# Shaping a minibinder against a bacterial single-stranded DNA-binding protein

A surface that mixes greasy side chains, charged groups and exposed backbone poses a chemical problem: a binder must cover the nonpolar parts while giving a partner to any polar group it shields from water. Here that surface is built from the strands, helices and loops of the single-stranded DNA-binding protein from Lactobacillales. All structures and outcomes below are computed, so each change in binding is a prediction rather than a measurement.

Target sequence: MLNTVHLIGRLTEVVDLSYTPSGNAVGKFLLAVNRNYKNQDGEREADFLRCVIWKKGAEMLADMAVKGSLVRISGRLQTRTYENKNGQKVYVTEVLVTEFELLESRETTEKRKNNQANDTKEEPSINYPDRKENEVEDDDLPF

Starting binder, 63 residues: GYVFNADPESPEDWIRQLYRYYLSEDGDPDSFARWFFANGLERILGISADEARRLIEEVKREQ

Modelled complex:
Amino acid sequence: MLNTVHLIGRLTEVVDLSYTPSGNAVGKFLLAVNRNYKNQDGEREADFLRCVIWKKGAEMLADMAVKGSLVRISGRLQTRTYENKNGQKVYVTEVLVTEFELLESRETTEKRKNNQANDTKEEPSINYPDRKENEVEDDDLPF
Amino acid sequence: GYVFNADPESPEDWIRQLYRYYLSEDGDPDSFARWFFANGLERILGISADEARRLIEEVKREQ
Repeated sequence: MLNTVHLIGRLTEVVDLSYTPSGNAVGKFLLAVNRNYKNQDGEREADFLRCVIWKKGAEMLADMAVKGSLVRISGRLQTRTYENKNGQKVYVTEVLVTEFELLESRETTEKRKNNQANDTKEEPSINYPDRKENEVEDDDLPF
Repeated sequence: GYVFNADPESPEDWIRQLYRYYLSEDGDPDSFARWFFANGLERILGISADEARRLIEEVKREQ
């Protein structure tokens, strides 16, 4: 069955790296993808797409990319569910990353790291959906 | 740039991808091992330094 996603965008924060009870790494991040058009105010809006990457790929991406890194992500759409405060099942759609490409040089990435250590820039807060979908469980592993 | 497979079969496959990436960034082949260990990549891959050195030699020989 056909299910493929290809995105170019920037990490909104460093990869959120955590580990399952069995020791498998999982990385979660939002990818900001600009639309290819401007709205009536002349501004380009962005889509904020939830991405998940597992195992050594998670650790490598977390090590190699920083907030603001420009990357290409390839993968497939997946859904998972959780129960909200009212006991209702909520479906969350995420991109399961199977390939990634770093679109900026190592030098640019290192400059970005250094600026973030010393930089207090004010950027708009990104409103993420319910934080419970960020929890990592062994039954969420794709294997 | 270089396209990484996020879940290759082995640490050697990871090292092969990392070497190709390193070269795509105009890295000096003779300096790859230094770059590899300076970034702690053997720890990320979960292998010993000796095993990583052996695999690096194997990967470079394939090129």

Each mutant carries one or more swaps in the binder and is compared with the parent, the best design so far.

## The N-terminal loop and the helices

What happens when the starting design takes V3T and D7E in its N-terminal loop and I44M in helix 3? Predicted binding is reduced. Thr3 gains a hydrogen bond to target Arg72, but the longer Glu7 rests on target Thr98 without the salt bridge Asp7 makes to Lys55. Binder Ala6 also loses its backbone hydrogen bond to Gly57, while Met44 keeps isoleucine's contacts. No single swap can be blamed from this mutant.

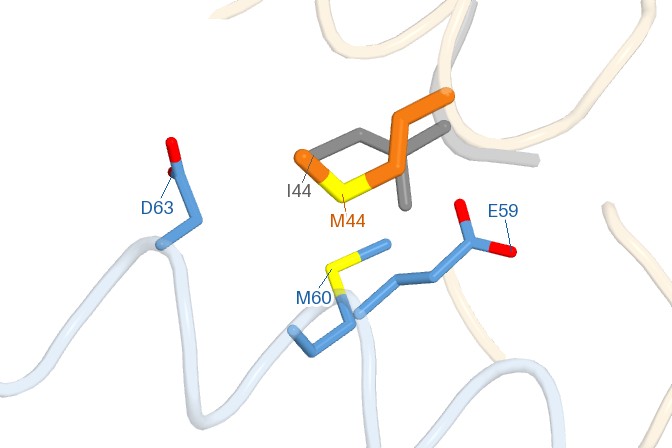
I44M beside target Glu59, Met60 and Asp63, with the old side chain gray, the new one orange and target residues blue. Dashes in these pictures mark polar contacts in a single prediction; the text follows the consensus of the predictions, so the two can differ.

How does the binder fare with W14F in helix 1 and G46Y in a loop? Predicted binding falls sharply, and the mutant cannot be placed reliably on the target. The parent's Trp14 spreads over target Lys56, Gly57, Met60 and Phe100, while Gly46 only grazes Lys56. A smaller ring may leave that patch poorly covered, or tyrosine may disturb a turn that needs glycine.

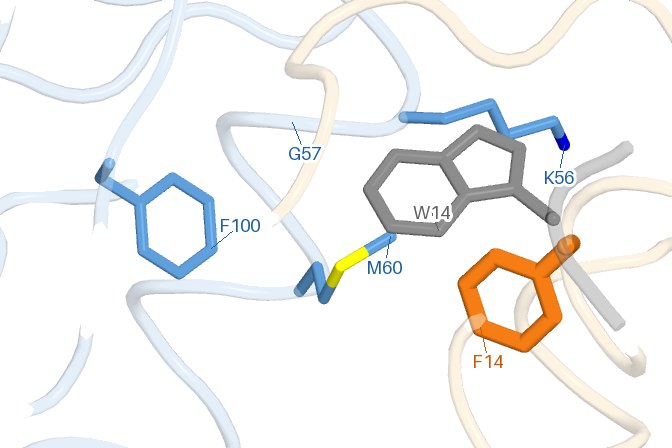
W14F with target Lys56, Gly57, Met60 and Phe100.

What about Y2K and A6D, both in the N-terminal loop? The predicted loss is large, with no dependable model of the complex. The parent's Tyr2 hardly reaches the target, but Ala6 nestles against Ile53 and Thr98 and forms backbone hydrogen bonds with Gly57 and Thr98. Burying a carboxylate there is probably costly, though Lys2 may contribute.

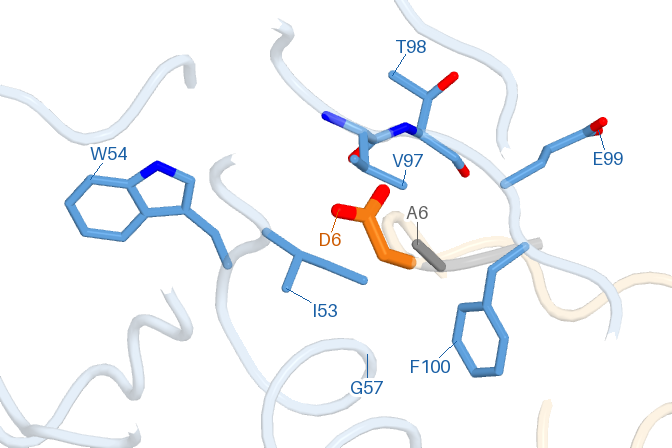
A6D among target Ile53, Gly57, Thr98 and Phe100.

Does pairing D7Y in that loop with E25I in helix 1 help? Predicted binding is improved, and this mutant becomes the parent. Tyr7 gives up the salt bridge to target Lys55, but lies against Trp54, Val97, Thr98 and Phe143 and hydrogen-bonds to the backbone of Trp54 and Val97. Tyrosine suits such a spot, offering both a broad ring and a polar tip. Ile25, meanwhile, makes no lasting contact, whereas glutamate touches target Ser105 and bonds to the Arg106 backbone.

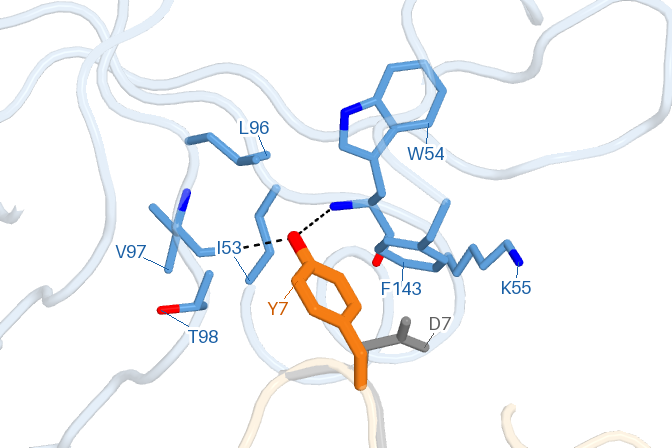
D7Y near target Trp54, Lys55, Val97, Thr98 and Phe143.

What does I44M do by itself in helix 3? It reduces predicted binding, so the parent stays. Methionine, like isoleucine, touches target Glu59, Met60 and Asp63 and keeps the backbone hydrogen bond to Lys56. The contacts do not explain the loss, though a more flexible side chain may cost more to hold still.

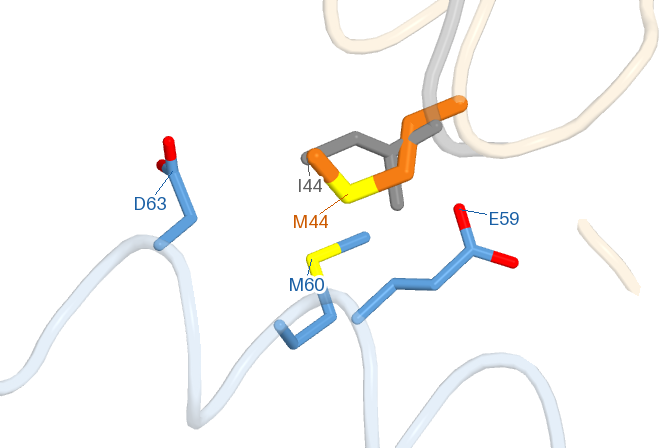
I44M next to target Glu59, Met60 and Asp63.

And if I25E returns glutamate to helix 1? Predicted binding improves, giving a new parent. Where isoleucine has no steady partner, Glu25 leans on target Arg106 and hydrogen-bonds to its backbone. Binder Tyr21 and Tyr22 also gain contact with that arginine, and Tyr7 with Ile53. This parent differs from the start only by D7Y, so the earlier gain belongs to the tyrosine.

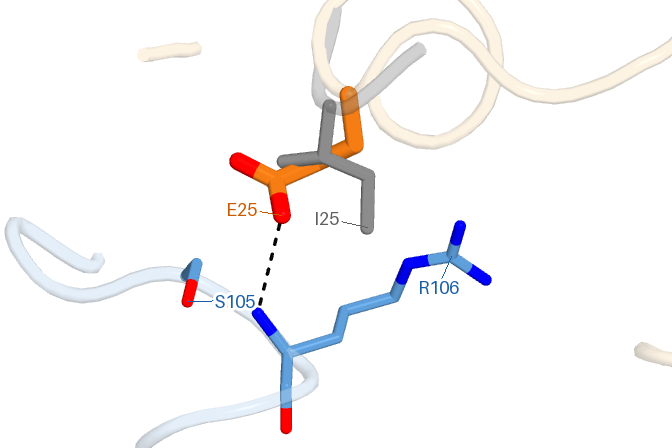
I25E beside target Ser105 and Arg106.

## Facing the target's strands and helices

How do Y7E in the loop and I44M in helix 3 work together? Predicted binding is greatly reduced. Glu7 retains only target Thr98, losing tyrosine's other contacts and its hydrogen bonds, and binder Ala6 lets go of Gly57. A new salt bridge from binder Glu9 to Lys55 does not compensate. Met44 shows unchanged contacts but is unfavorable alone, so both swaps may contribute.

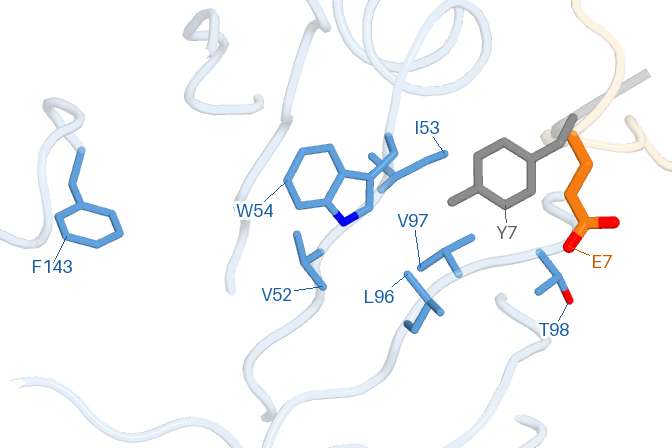
Y7E with target Ile53, Trp54, Val97, Thr98 and Phe143.

What comes of combining V3T in the loop, Y22H in helix 1 and L41Y in helix 3? This mutant has improved predicted binding and takes over as parent. Thr3 keeps valine's contact with target Glu99, and its hydroxyl allows hydrogen bonds to Arg72 and Glu101. His22 stays against Arg106 and adds a hydrogen bond to it. Tyr41 covers Met60 and bonds to Asp63, both of which leucine only brushes.

Some packing is lost elsewhere, including binder Tyr21 against target Met64. Each swap supplies a polar partner for a charged target residue, a plausible reason for the gain, but none can be credited individually.

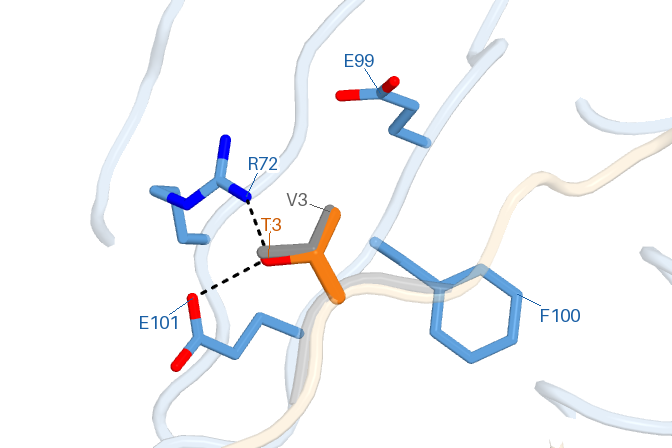
V3T near target Arg72, Glu99 and Glu101.

Where do A6G and Y7M in the loop, with L45F in helix 3, leave the design? Its predicted binding drops steeply. Without a methyl group, Gly6 loses contact with target Ile53 and Phe100 and keeps only the backbone bond to Thr98. Met7 touches Thr98 and Phe143 but lacks tyrosine's hydrogen bonds. Phe45 adds Lys56 to leucine's contact with Met60, which apparently cannot offset a looser loop.

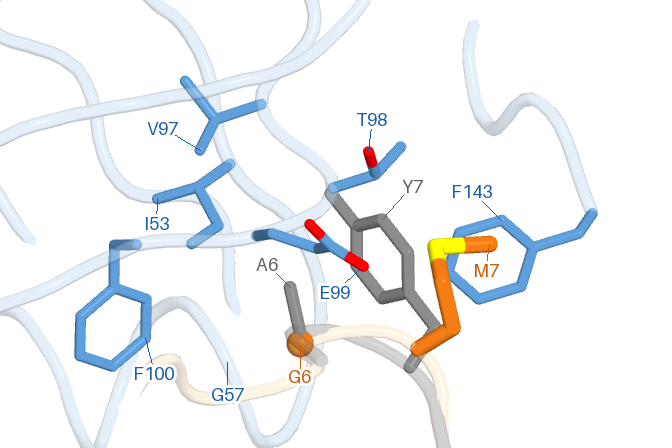
A6G and Y7M with target Ile53, Gly57, Thr98, Phe100 and Phe143.

What if Y7E and Y41E put glutamates in the loop and helix 3? The result is a large reduction in predicted binding. Glu7 touches only target Phe143. Glu41 gives up tyrosine's hold on Met60 and Asp63 and brings a negative charge close to that aspartate. Lost packing and repulsion probably add together.

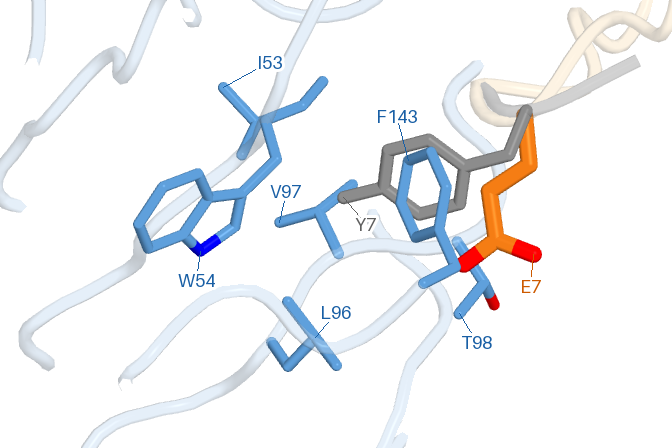
Y7E facing target Trp54, Val97, Thr98 and Phe143.

## Along helix 1

How are the conservative swaps L18I and E25Q received? Predicted binding is reduced. Ile18 settles on target Met60, which leucine scarcely touches, and Gln25 keeps glutamate's contacts with Arg106. However, binder Ala6 and Trp14 lose Phe100, and Tyr21 loses Arg106. The branched isoleucine may shift the packing, or the missing negative charge may matter beside the arginine.

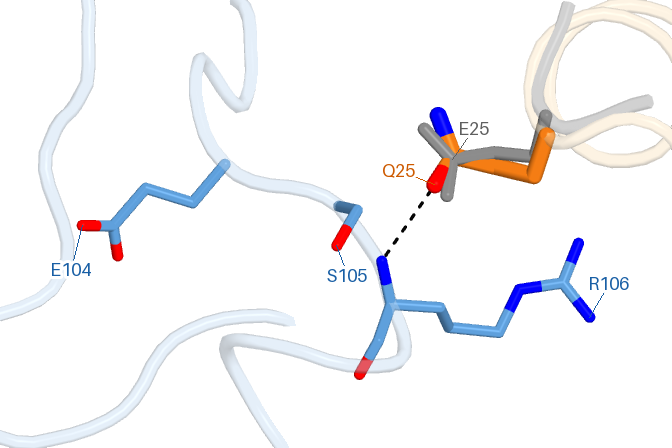
E25Q beside target Glu104, Ser105 and Arg106.

What does L18Y do alone? It brings a steep fall in predicted binding. Tyr18 reaches target Met60, but binder Trp14 loses Phe100 and Tyr41 no longer presses against Asp63. Both replacements for Leu18 gain Met60 while Trp14 loses Phe100, suggesting that leucine's shape lets its neighbors sit well.

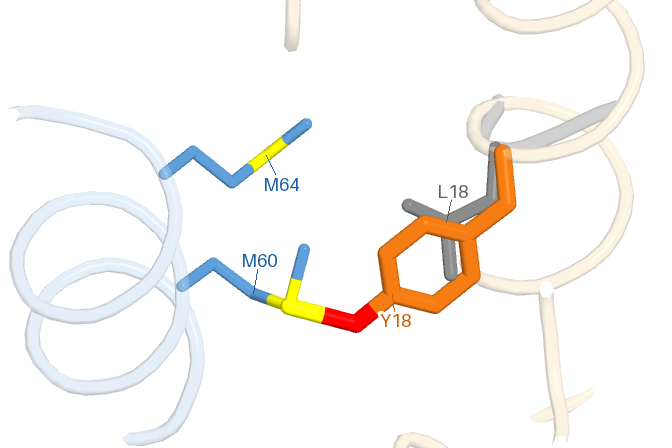
L18Y near target Met60 and Met64.

## Around the edges and center of the interface

What follows from T3D in the loop and E25A in helix 1? Predicted binding is much reduced. Asp3 finds no steady partner, abandoning threonine's hydrogen bonds to target Arg72 and Glu101, perhaps because Glu99 and Glu101 repel it. Ala25 touches target Ser105, Arg106 and Glu107 but lacks glutamate's hydrogen bond. Binder Ala6 also loses its bond to Gly57.

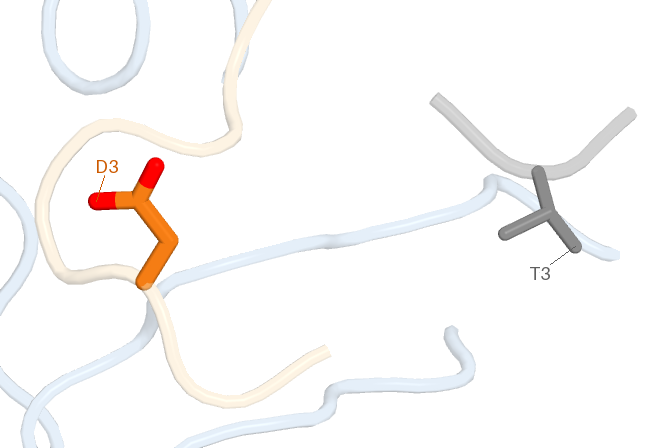
T3D, with the old binder laid onto the new pose and no target residue close enough to draw.

How does a mutant with Y7F, E25A and Y41D compare? It suffers a large predicted loss, and its placement on the target is uncertain. Relative to the parent, the swaps remove the groups that hydrogen-bond to target Trp54, Val97, Arg106 and Asp63, and Asp41 could repel Asp63. With all these changes together, the worth of the Tyr7 hydroxyl remains unknown.

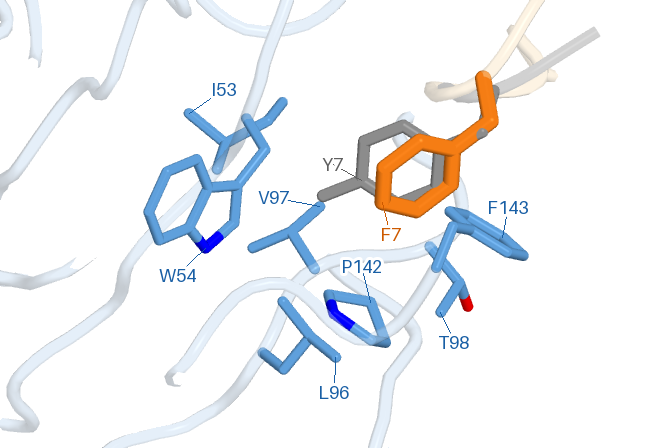
Y7F with target Trp54, Val97, Thr98 and Phe143.

What is the effect of F4H alone in the loop? Predicted binding is sharply reduced. Like phenylalanine, His4 touches target Met64 and Phe100 and pairs with the Phe100 backbone. Yet binder Ala6 and Ile44 lose their backbone bonds to Gly57 and Lys56, and Tyr7 leaves Phe143. A smaller, more polar ring probably fits this greasy spot poorly and unsettles the wider interface.

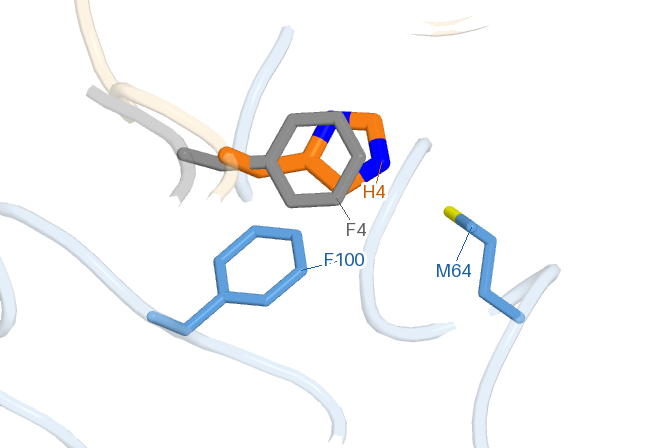
F4H against target Met64 and Phe100.

What do A6E in the loop and N39V in helix 2 bring? Predicted binding is far lower, and no trustworthy arrangement of the complex emerges. The parent's Ala6 fits closely among target Ile53, Thr98 and Phe100, while Asn39 merely skims Asp63. As with aspartate, a larger charged side chain at position 6 is the likely problem, although Val39 cannot be cleared.

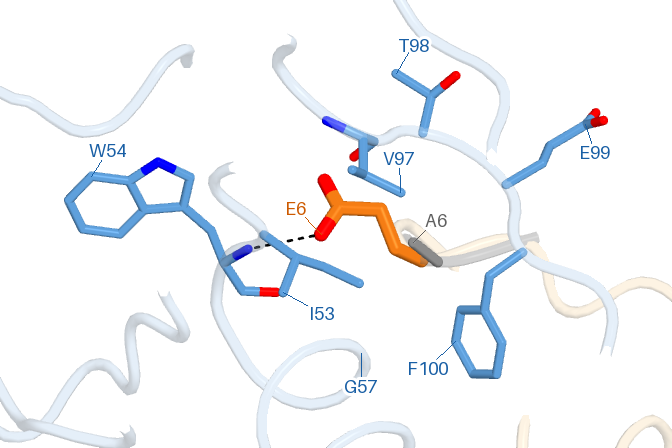
A6E among target Ile53, Gly57, Thr98 and Phe100.

## What this target wants from a binder

The best design carries V3T, D7Y, Y22H and L41Y, with Glu25 as at the start. Its predicted binding is greatly improved over the starting design, and its interface is modelled with confidence.

Final binder: GYTFNAYPESPEDWIRQLYRYHLSEDGDPDSFARWFFANGYERILGISADEARRLIEEVKREQ

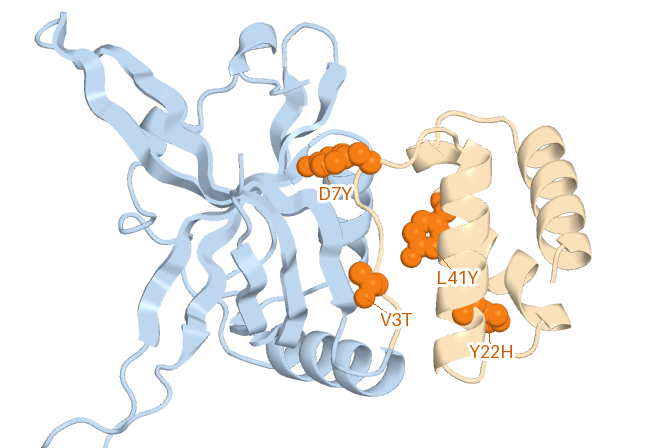
The whole final complex, with the target pale blue, the binder pale orange and side chains that differ from the start as orange spheres.

The predictions favor an N-terminal loop that pairs with the target's backbone at Thr98 and Phe100. In that loop they favor a nonpolar ring at position 4 against Met64 and Phe100, a small alanine at 6, and a tyrosine at 7 that covers Trp54, Val97 and Phe143 while bonding to backbone. From the binder's helices, Trp14, Ile44 and Leu45 cover the area around target Met60, with Leu18 apparently supporting the fit.

Around this core, the predictions favor matched polar groups: binder Thr3 for target Arg72 and Glu101, Tyr41 for Asp63, and His22 and Glu25 for Arg106, which binder Tyr21 and Trp35 also flank. Of these, only Glu25 is shown to help by a single swap.

The clearest things to avoid are histidine at binder position 4, tyrosine at 18 and methionine at 44, each of which lowers predicted binding alone. Evidence from combined swaps also argues against acidic residues at 3, 6, 7 and 41, glycine at 6 and a smaller ring at 14.